# Nanobody design against a Microbacteriaceae glycosyltransferase family 2 protein

Target (possibly a single domain): MSDPLLSVVIPVHDAAPWIGELLDSVLDQDVEAMEVLVVDDRSSDETAGIIASFRARDPRVQHLRSDAPGGAAARNTGATAARG

Starting nanobody (numbered sequentially, not by an antibody scheme): QVQLQESGGGLVQAGGSLRLSCAASERISSLGLVGWFRQGPGKEREFAAAIIIKAGILYYADSVKGRFTISRDNDKNTVYLQMNSLKPDDTAVYYCAAGRSSDILLFIERRDDLYWGQGTQVTVSS

The two are predicted to dock like this:
């Protein structure tokens, strides 16, 4: 299947304590065609490194940087990127 | 027993935008998922978008990705669906739905005990 059936947008900021477990949970779902867009609101902790390890193992995972601060901006960035 | 009230539907020209609102009768923090389904003429009700309330994870169906944005206002106890670049195929009755579980597959497949709004009509003309 060339296009995803479901787009998952995860806005994050300094999410190192929980992003790995969250991505494990999302990726373990029984969804045949899914894209996962992690939208990073300028994290300064190990968030990016953890996301990179998931990207290396699962091509469904993307890492996007938010254009502006705040959770609403991260949601907008992810929704726009999901256009594909 | 959660009651959901949709608003914001109407008639819009293709390419236009609408924002739907879903006001909940109790705090949405008590819910696992809140989202939107739609039913077009002669079609089955289909999933459009949802948010896991606690985690802030957003889910979009392929048919609406990149054009629709789900969000919420914690203070107003309301979930929104911003619909941009509307097409005639988006014409449908849009239903707000909520579940106590955060299991997105159960939500999408409507195999959870979901609370439903009455629906709001969106009509997109060419």
């Amino acid at each position: 299947m060339s296009d995803p059936l479901l787009s998952v947008v995860i806005p994050v900021h300094d999410a190192a304590p929980w992003i790995g477990e969250l991505l494990d949970s999302v990726l373990d779902q029984d969804v045949e065609a899914m894209e996962v867009l992690v939208v990073d609101d300028r994290s300064s902790d190990e968030t990016a490194g953890i996301i990179a390890s998931f990207r290396a193992r699962d091509p469904r995972v993307q890492h996007l940087r938010s254009d502006a601060p705040g959770g609403a901006a991260a949601r907008n960035t992810g929704a726009t990127a999901a256009r594909g | 027993q959660v009651q959901l009230q949709e608003s914001g539907g109407g008639l819009v020209q293709a390419g236009g935008s609408l924002r739907l609102s879903c006001a909940a009768s109790e705090r949405i923090s008590s819910l696992g998922l809140v989202g939107w389904f739609r039913q077009g003429p002669g079609k089955e009700r289909e999933f459009a978008a949802a948010i896991i309330i606690k985690a802030g994870i957003l889910y979009y169906a392929d048919s609406v990705k990149g054009r629709f944005t789900i969000s919420r206002d914690n203070d107003k106890n309301t979930v929104y669906l911003q619909m941009n670049s509307l097409k005639p195929d988006d014409t449908a009755v849009y239903y707000c739905a909520a579940g106590r579980s955060s299991d997105i597959l159960l939500f999408i497949e409507r195999r959870d005990d979901l609370y439903w709004g009455q629906g709001t009509q969106v009509t997109v003309s060419s």

All structures here were computed, and every binding outcome is a prediction drawn from them, not a measurement.

## Round 1

L105F replaced a CDR3 leucine that rested against the target's loop residues Asp30 and Val31. Predicted binding was weaker. The complex could not be modelled reliably, perhaps because a rigid ring fitted this loop poorly.

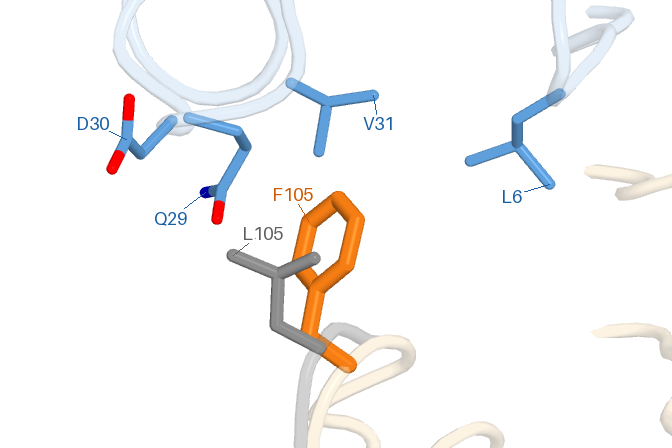
L105F near target Asp30 and Val31, with the old side chain gray, the new one orange and target residues blue. These views use one predicted model apiece and draw its polar contacts as dashes; the text counts only contacts that most of the models share.

## Round 2

I108R changed a CDR3 isoleucine that touched Leu6 on a target strand. It was predicted to be severely damaging. No dependable pose emerged, plausibly because a charge had replaced a hydrophobic contact.

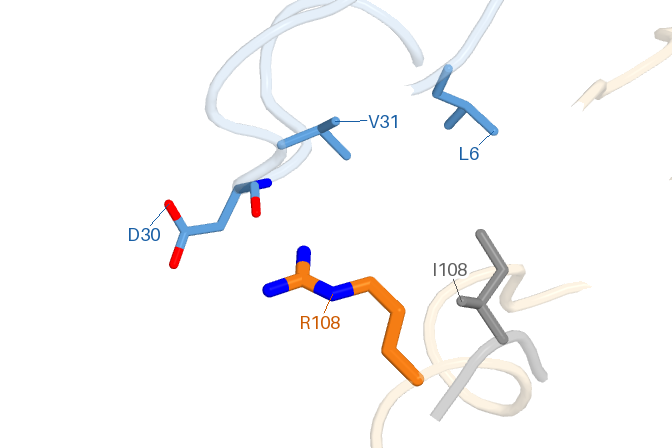
I108R beside target Leu6.

## Round 3

I57V shortened a CDR2 residue lying against the target's strand residue Ile10 and helix residue Leu22. The modelled interface improved, and this became the baseline. Valine kept both contacts, so the smaller side chain may simply have fitted more comfortably.

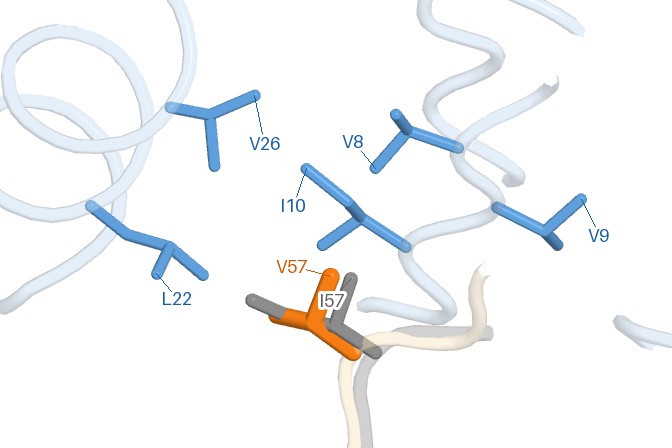
I57V with target Ile10 and Leu22.

## Round 4

V57L + L58R + I108L altered Val57, Ile108 and its neighbour in the interface, CDR2 Leu58, which paired backbones with target Val9 and leaned on Val9 and Arg75. Predicted affinity was far lower. The pose was uncertain; repulsion between the new arginine and target Arg75 was one possible cause.

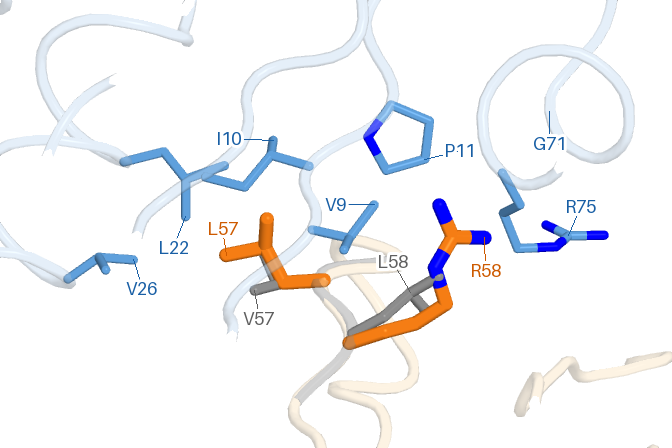
V57L + L58R among target Val9, Ile10, Leu22 and Arg75.

## Round 5

V57I + S101G + I104P restored isoleucine at the Ile10/Leu22 contact and changed two CDR3 residues: Ser101, with no lasting target contact, and Ile104, which grazed target Gln29. The variant was predicted to bind much worse. Its placement was unresolved, and glycine and proline may have reshaped CDR3.

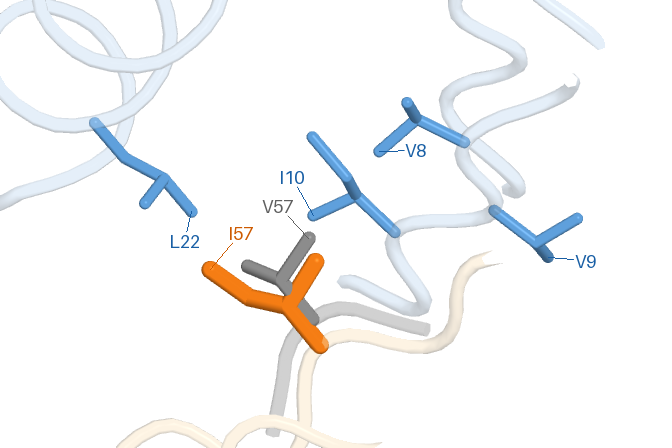
V57I beside target Ile10 and Leu22.

## Round 6

L58M swapped the leucine on target Val9 and Arg75 for a flexible hydrophobic chain. It was predicted to be tolerated, with little change, and the baseline stayed. Methionine kept the backbone bond and both contacts and also reached target Pro11, without evident benefit.

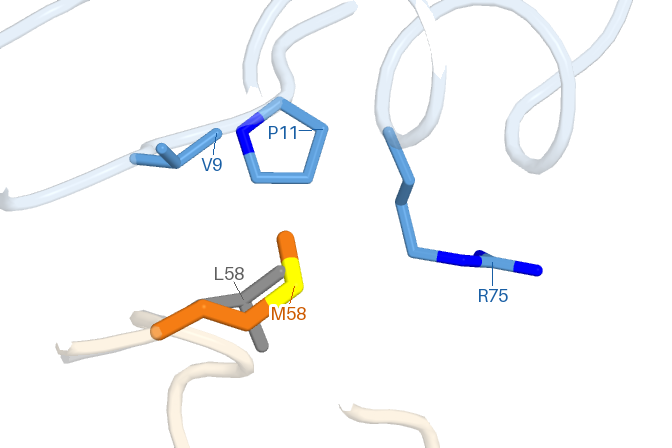
L58M with target Val9, Pro11 and Arg75.

## Round 7

V57I + L58D + Y59R changed a run of CDR2 ending in Tyr59, which covered target Leu6 and Val8 and hydrogen-bonded to Gln29. The modelled interface deteriorated sharply. No trustworthy pose remained, probably because charged groups faced a largely hydrophobic strand.

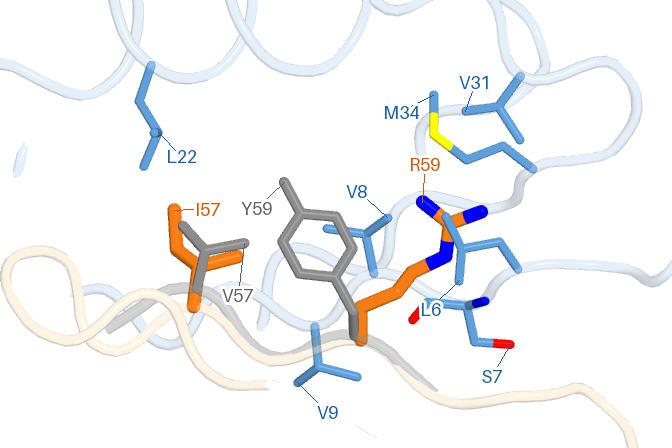
Y59R + V57I near target Leu6, Val8 and Leu22.

## Round 8

V57I + L58I + I104V made conservative swaps at residues touching target Ile10/Leu22, Val9/Arg75 and Gln29, respectively. Predicted binding was much weaker. The model settled on no clear pose, leaving the cause unexplained.

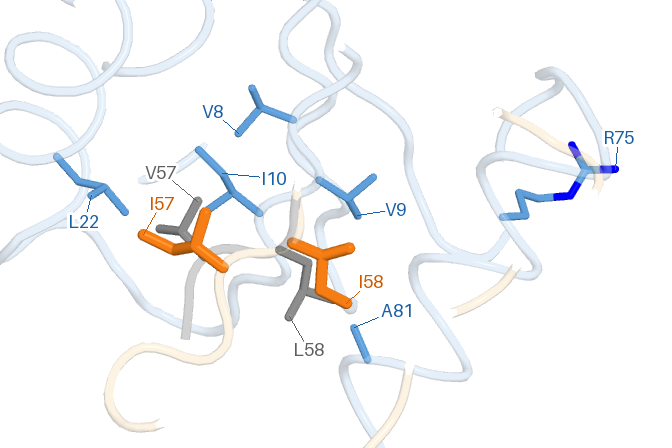
L58I + V57I among target Val9, Ile10, Leu22 and Arg75.

## Round 9

I104Q put an amide where isoleucine had brushed target Gln29. Predicted affinity fell steeply. The complex lost its defined pose, suggesting that Ile104 mattered more than its slight contact implied.

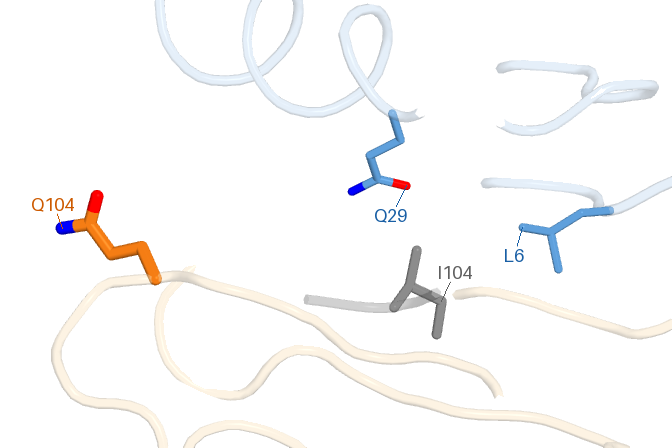
I104Q near target Leu6 and Gln29.

## Round 10

G56M + Y59Q + I104E replaced CDR2 Gly56, which skimmed target Val9 and Pro11, along with the tyrosine on Leu6 and Val8 and the isoleucine near Gln29. The combination was predicted to be highly damaging. With no reliable pose, crowding at 56 and lost hydrophobic surface at 59 and 104 were all possible explanations.

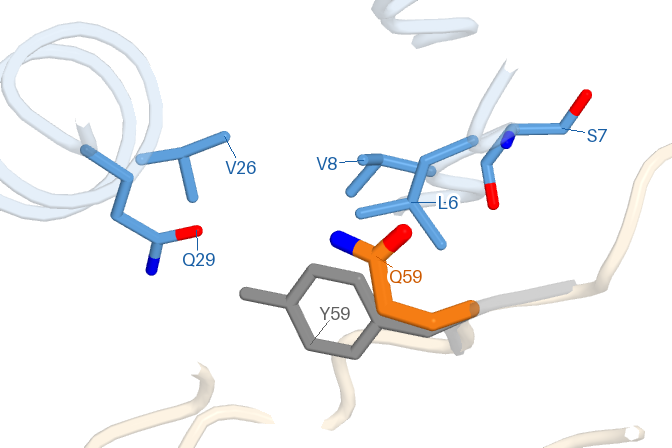
Y59Q with target Leu6, Val8 and Gln29.

## Round 11

I104H placed a polar ring at the light contact with target Gln29. This design was predicted to bind far worse. Its pose was again doubtful; as with glutamine, the loss of a hydrophobic side chain may have unsettled CDR3.

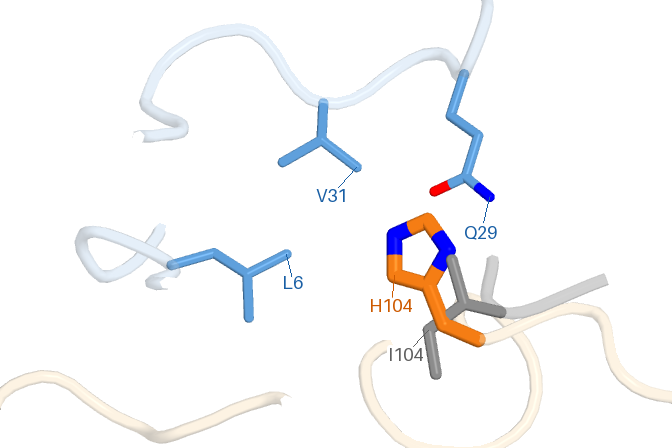
I104H near target Leu6, Gln29 and Val31.

## Round 12

V57I + S102T + L105M changed the valine on target Ile10 and Leu22, a CDR3 serine with no persistent contact, and the leucine on Asp30 and Val31. The modelled interface deteriorated greatly. Ile57 touched only Leu22, Met105 only Val31, and Thr102 gained nothing. Thinner packing at both sites probably contributed.

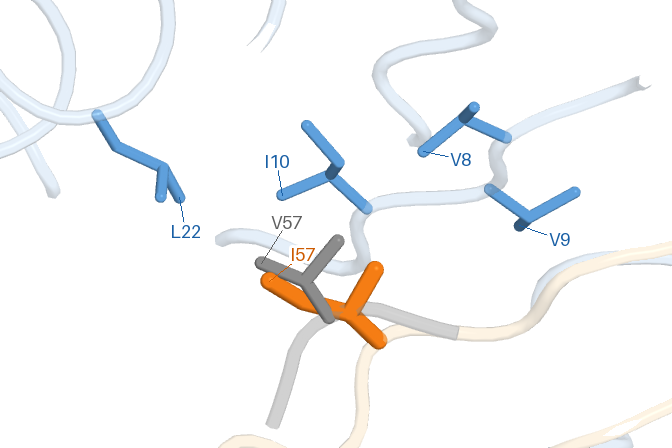
V57I with target Ile10 and Leu22.

## Round 13

V57L + L58R + Y59F altered the CDR2 stretch contacting the target's strand, Leu22, Gln29 and Arg75. Predicted binding was far weaker. No convincing pose formed, as in round 4, which cast suspicion on the shared V57L + L58R without separating the two.

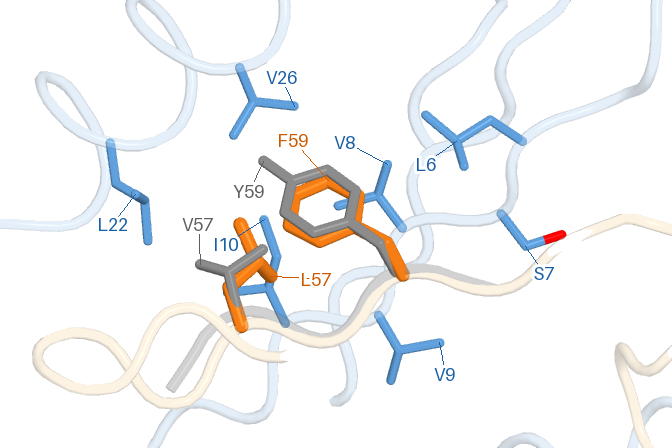
V57L + Y59F near target Leu6, Val8, Ile10 and Leu22.

## Round 14

L58F + Y59F + L105K replaced the leucine on target Val9 and Arg75, the tyrosine bonded to Gln29, and the leucine on Asp30 and Val31. The set was predicted to be advantageous and became the baseline.

Phe58 kept its predecessor's contacts and added Pro11. Phe59 still covered Leu6 and Val8 but lacked the Gln29 bond. Lys105 retained its packing while forming a salt bridge with Asp30 and a hydrogen bond to that residue's backbone. Charge pairing and broader packing plausibly helped, though no mutation was isolated.

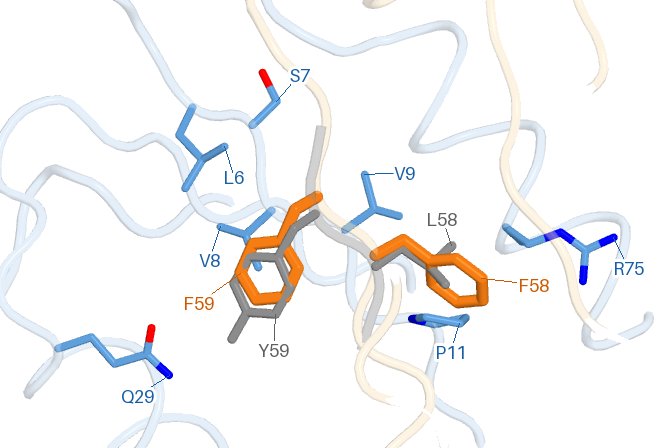
L58F + Y59F with target Leu6, Val8, Val9, Pro11 and Arg75.

## Round 15

F58I removed the ring lying across target Val9, Pro11 and Arg75. Predicted affinity was lower. Isoleucine kept the backbone bond and the Arg75 contact but no longer packed against Val9 or Pro11, suggesting that it was too short or branched too early to cover them.

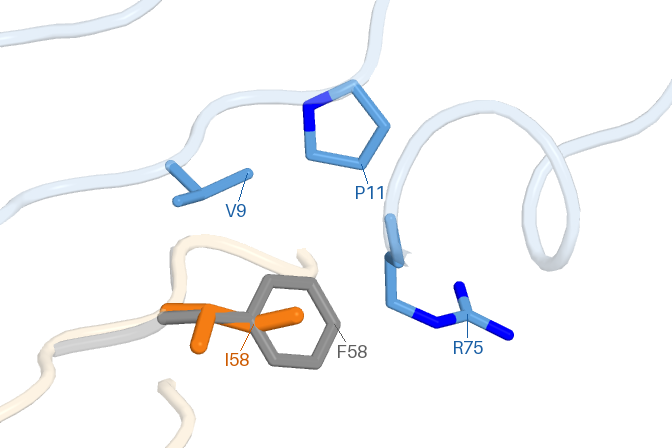
F58I with target Val9, Pro11 and Arg75.

## Round 16

I52H + F59Y + D103N changed a CDR2 isoleucine without stable target contact, the phenylalanine on target Leu6 and Val8, and a CDR3 aspartate just reaching Gln29. The variant was predicted to bind better and became the baseline. Tyr59 regained the Gln29 hydrogen bond, while His52 and Asn103 added no contacts. That bond was a likely contributor, although the other mutations may have acted indirectly.

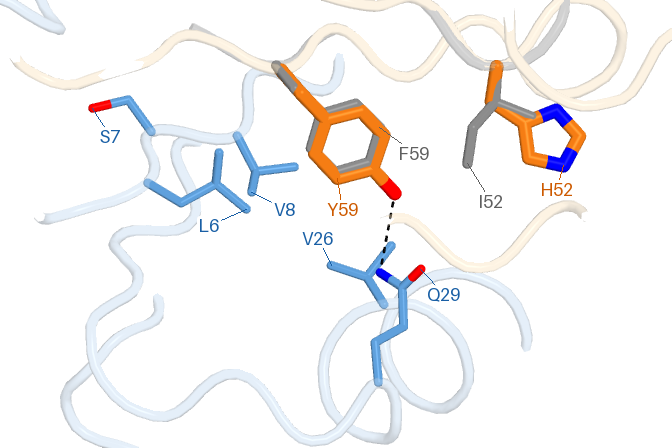
F59Y + I52H, drawn with target Leu6, Val8 and Gln29.

## Round 17

V57I + F58M + N103S altered the residues on target Ile10/Leu22 and Val9/Pro11/Arg75, plus the asparagine grazing Gln29. The modelled interface deteriorated. The new residues kept the same partners, but binder Ile104 lost its packing against Gln29 and Lys105 against Val31, hinting at a shift in CDR3.

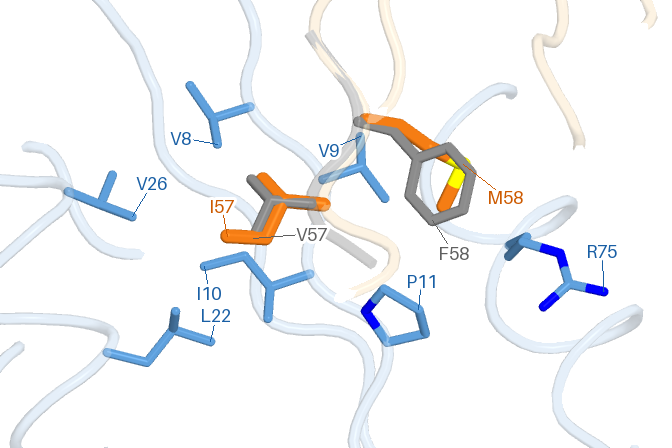
F58M + V57I among target Val9, Ile10, Pro11, Leu22 and Arg75.

## Final design

The round 16 design was the best overall, carrying I52H + I57V + L58F + D103N + L105K. Its interface was modelled with confidence, and its predicted binding was far stronger than the starting nanobody's.

Final sequence: QVQLQESGGGLVQAGGSLRLSCAASERISSLGLVGWFRQGPGKEREFAAAIHIKAGVFYYADSVKGRFTISRDNDKNTVYLQMNSLKPDDTAVYYCAAGRSSNIKLFIERRDDLYWGQGTQVTVSS

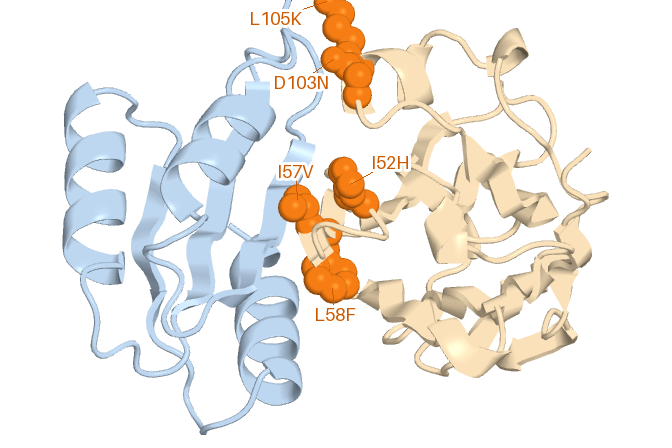
The final complex, with the target pale blue, the binder pale orange and side chains differing from the start as orange spheres.

## What the target wants

The predictions favored a binder running alongside the target's exposed strand, with backbone bonds from binder Phe58, Tyr60 and Asp62 to target Val9, Ser7 and Leu5. Framework Lys65 and Gly66, never mutated, met the target region from Ala79 to Gly84.

In CDR2, the models preferred a compact valine at 57 against Ile10 and Leu22, and a hydrophobic side chain at 58, with phenylalanine spanning Val9, Pro11 and Arg75 in the best design. An aromatic ring at 59 covered Leu6 and Val8, and tyrosine added a bond to Gln29.

In CDR3, they favored keeping Ile104 and Ile108, which both joined framework Phe47 around target Leu6 in the final model. Lysine at 105 complemented Asp30.

The predictions argued against arginine at 108, glutamine or histidine at 104, phenylalanine at 105, and isoleucine at 57 or 58. Charged residues at 58 or 59 also looked unfavorable, though they were tried only in combinations.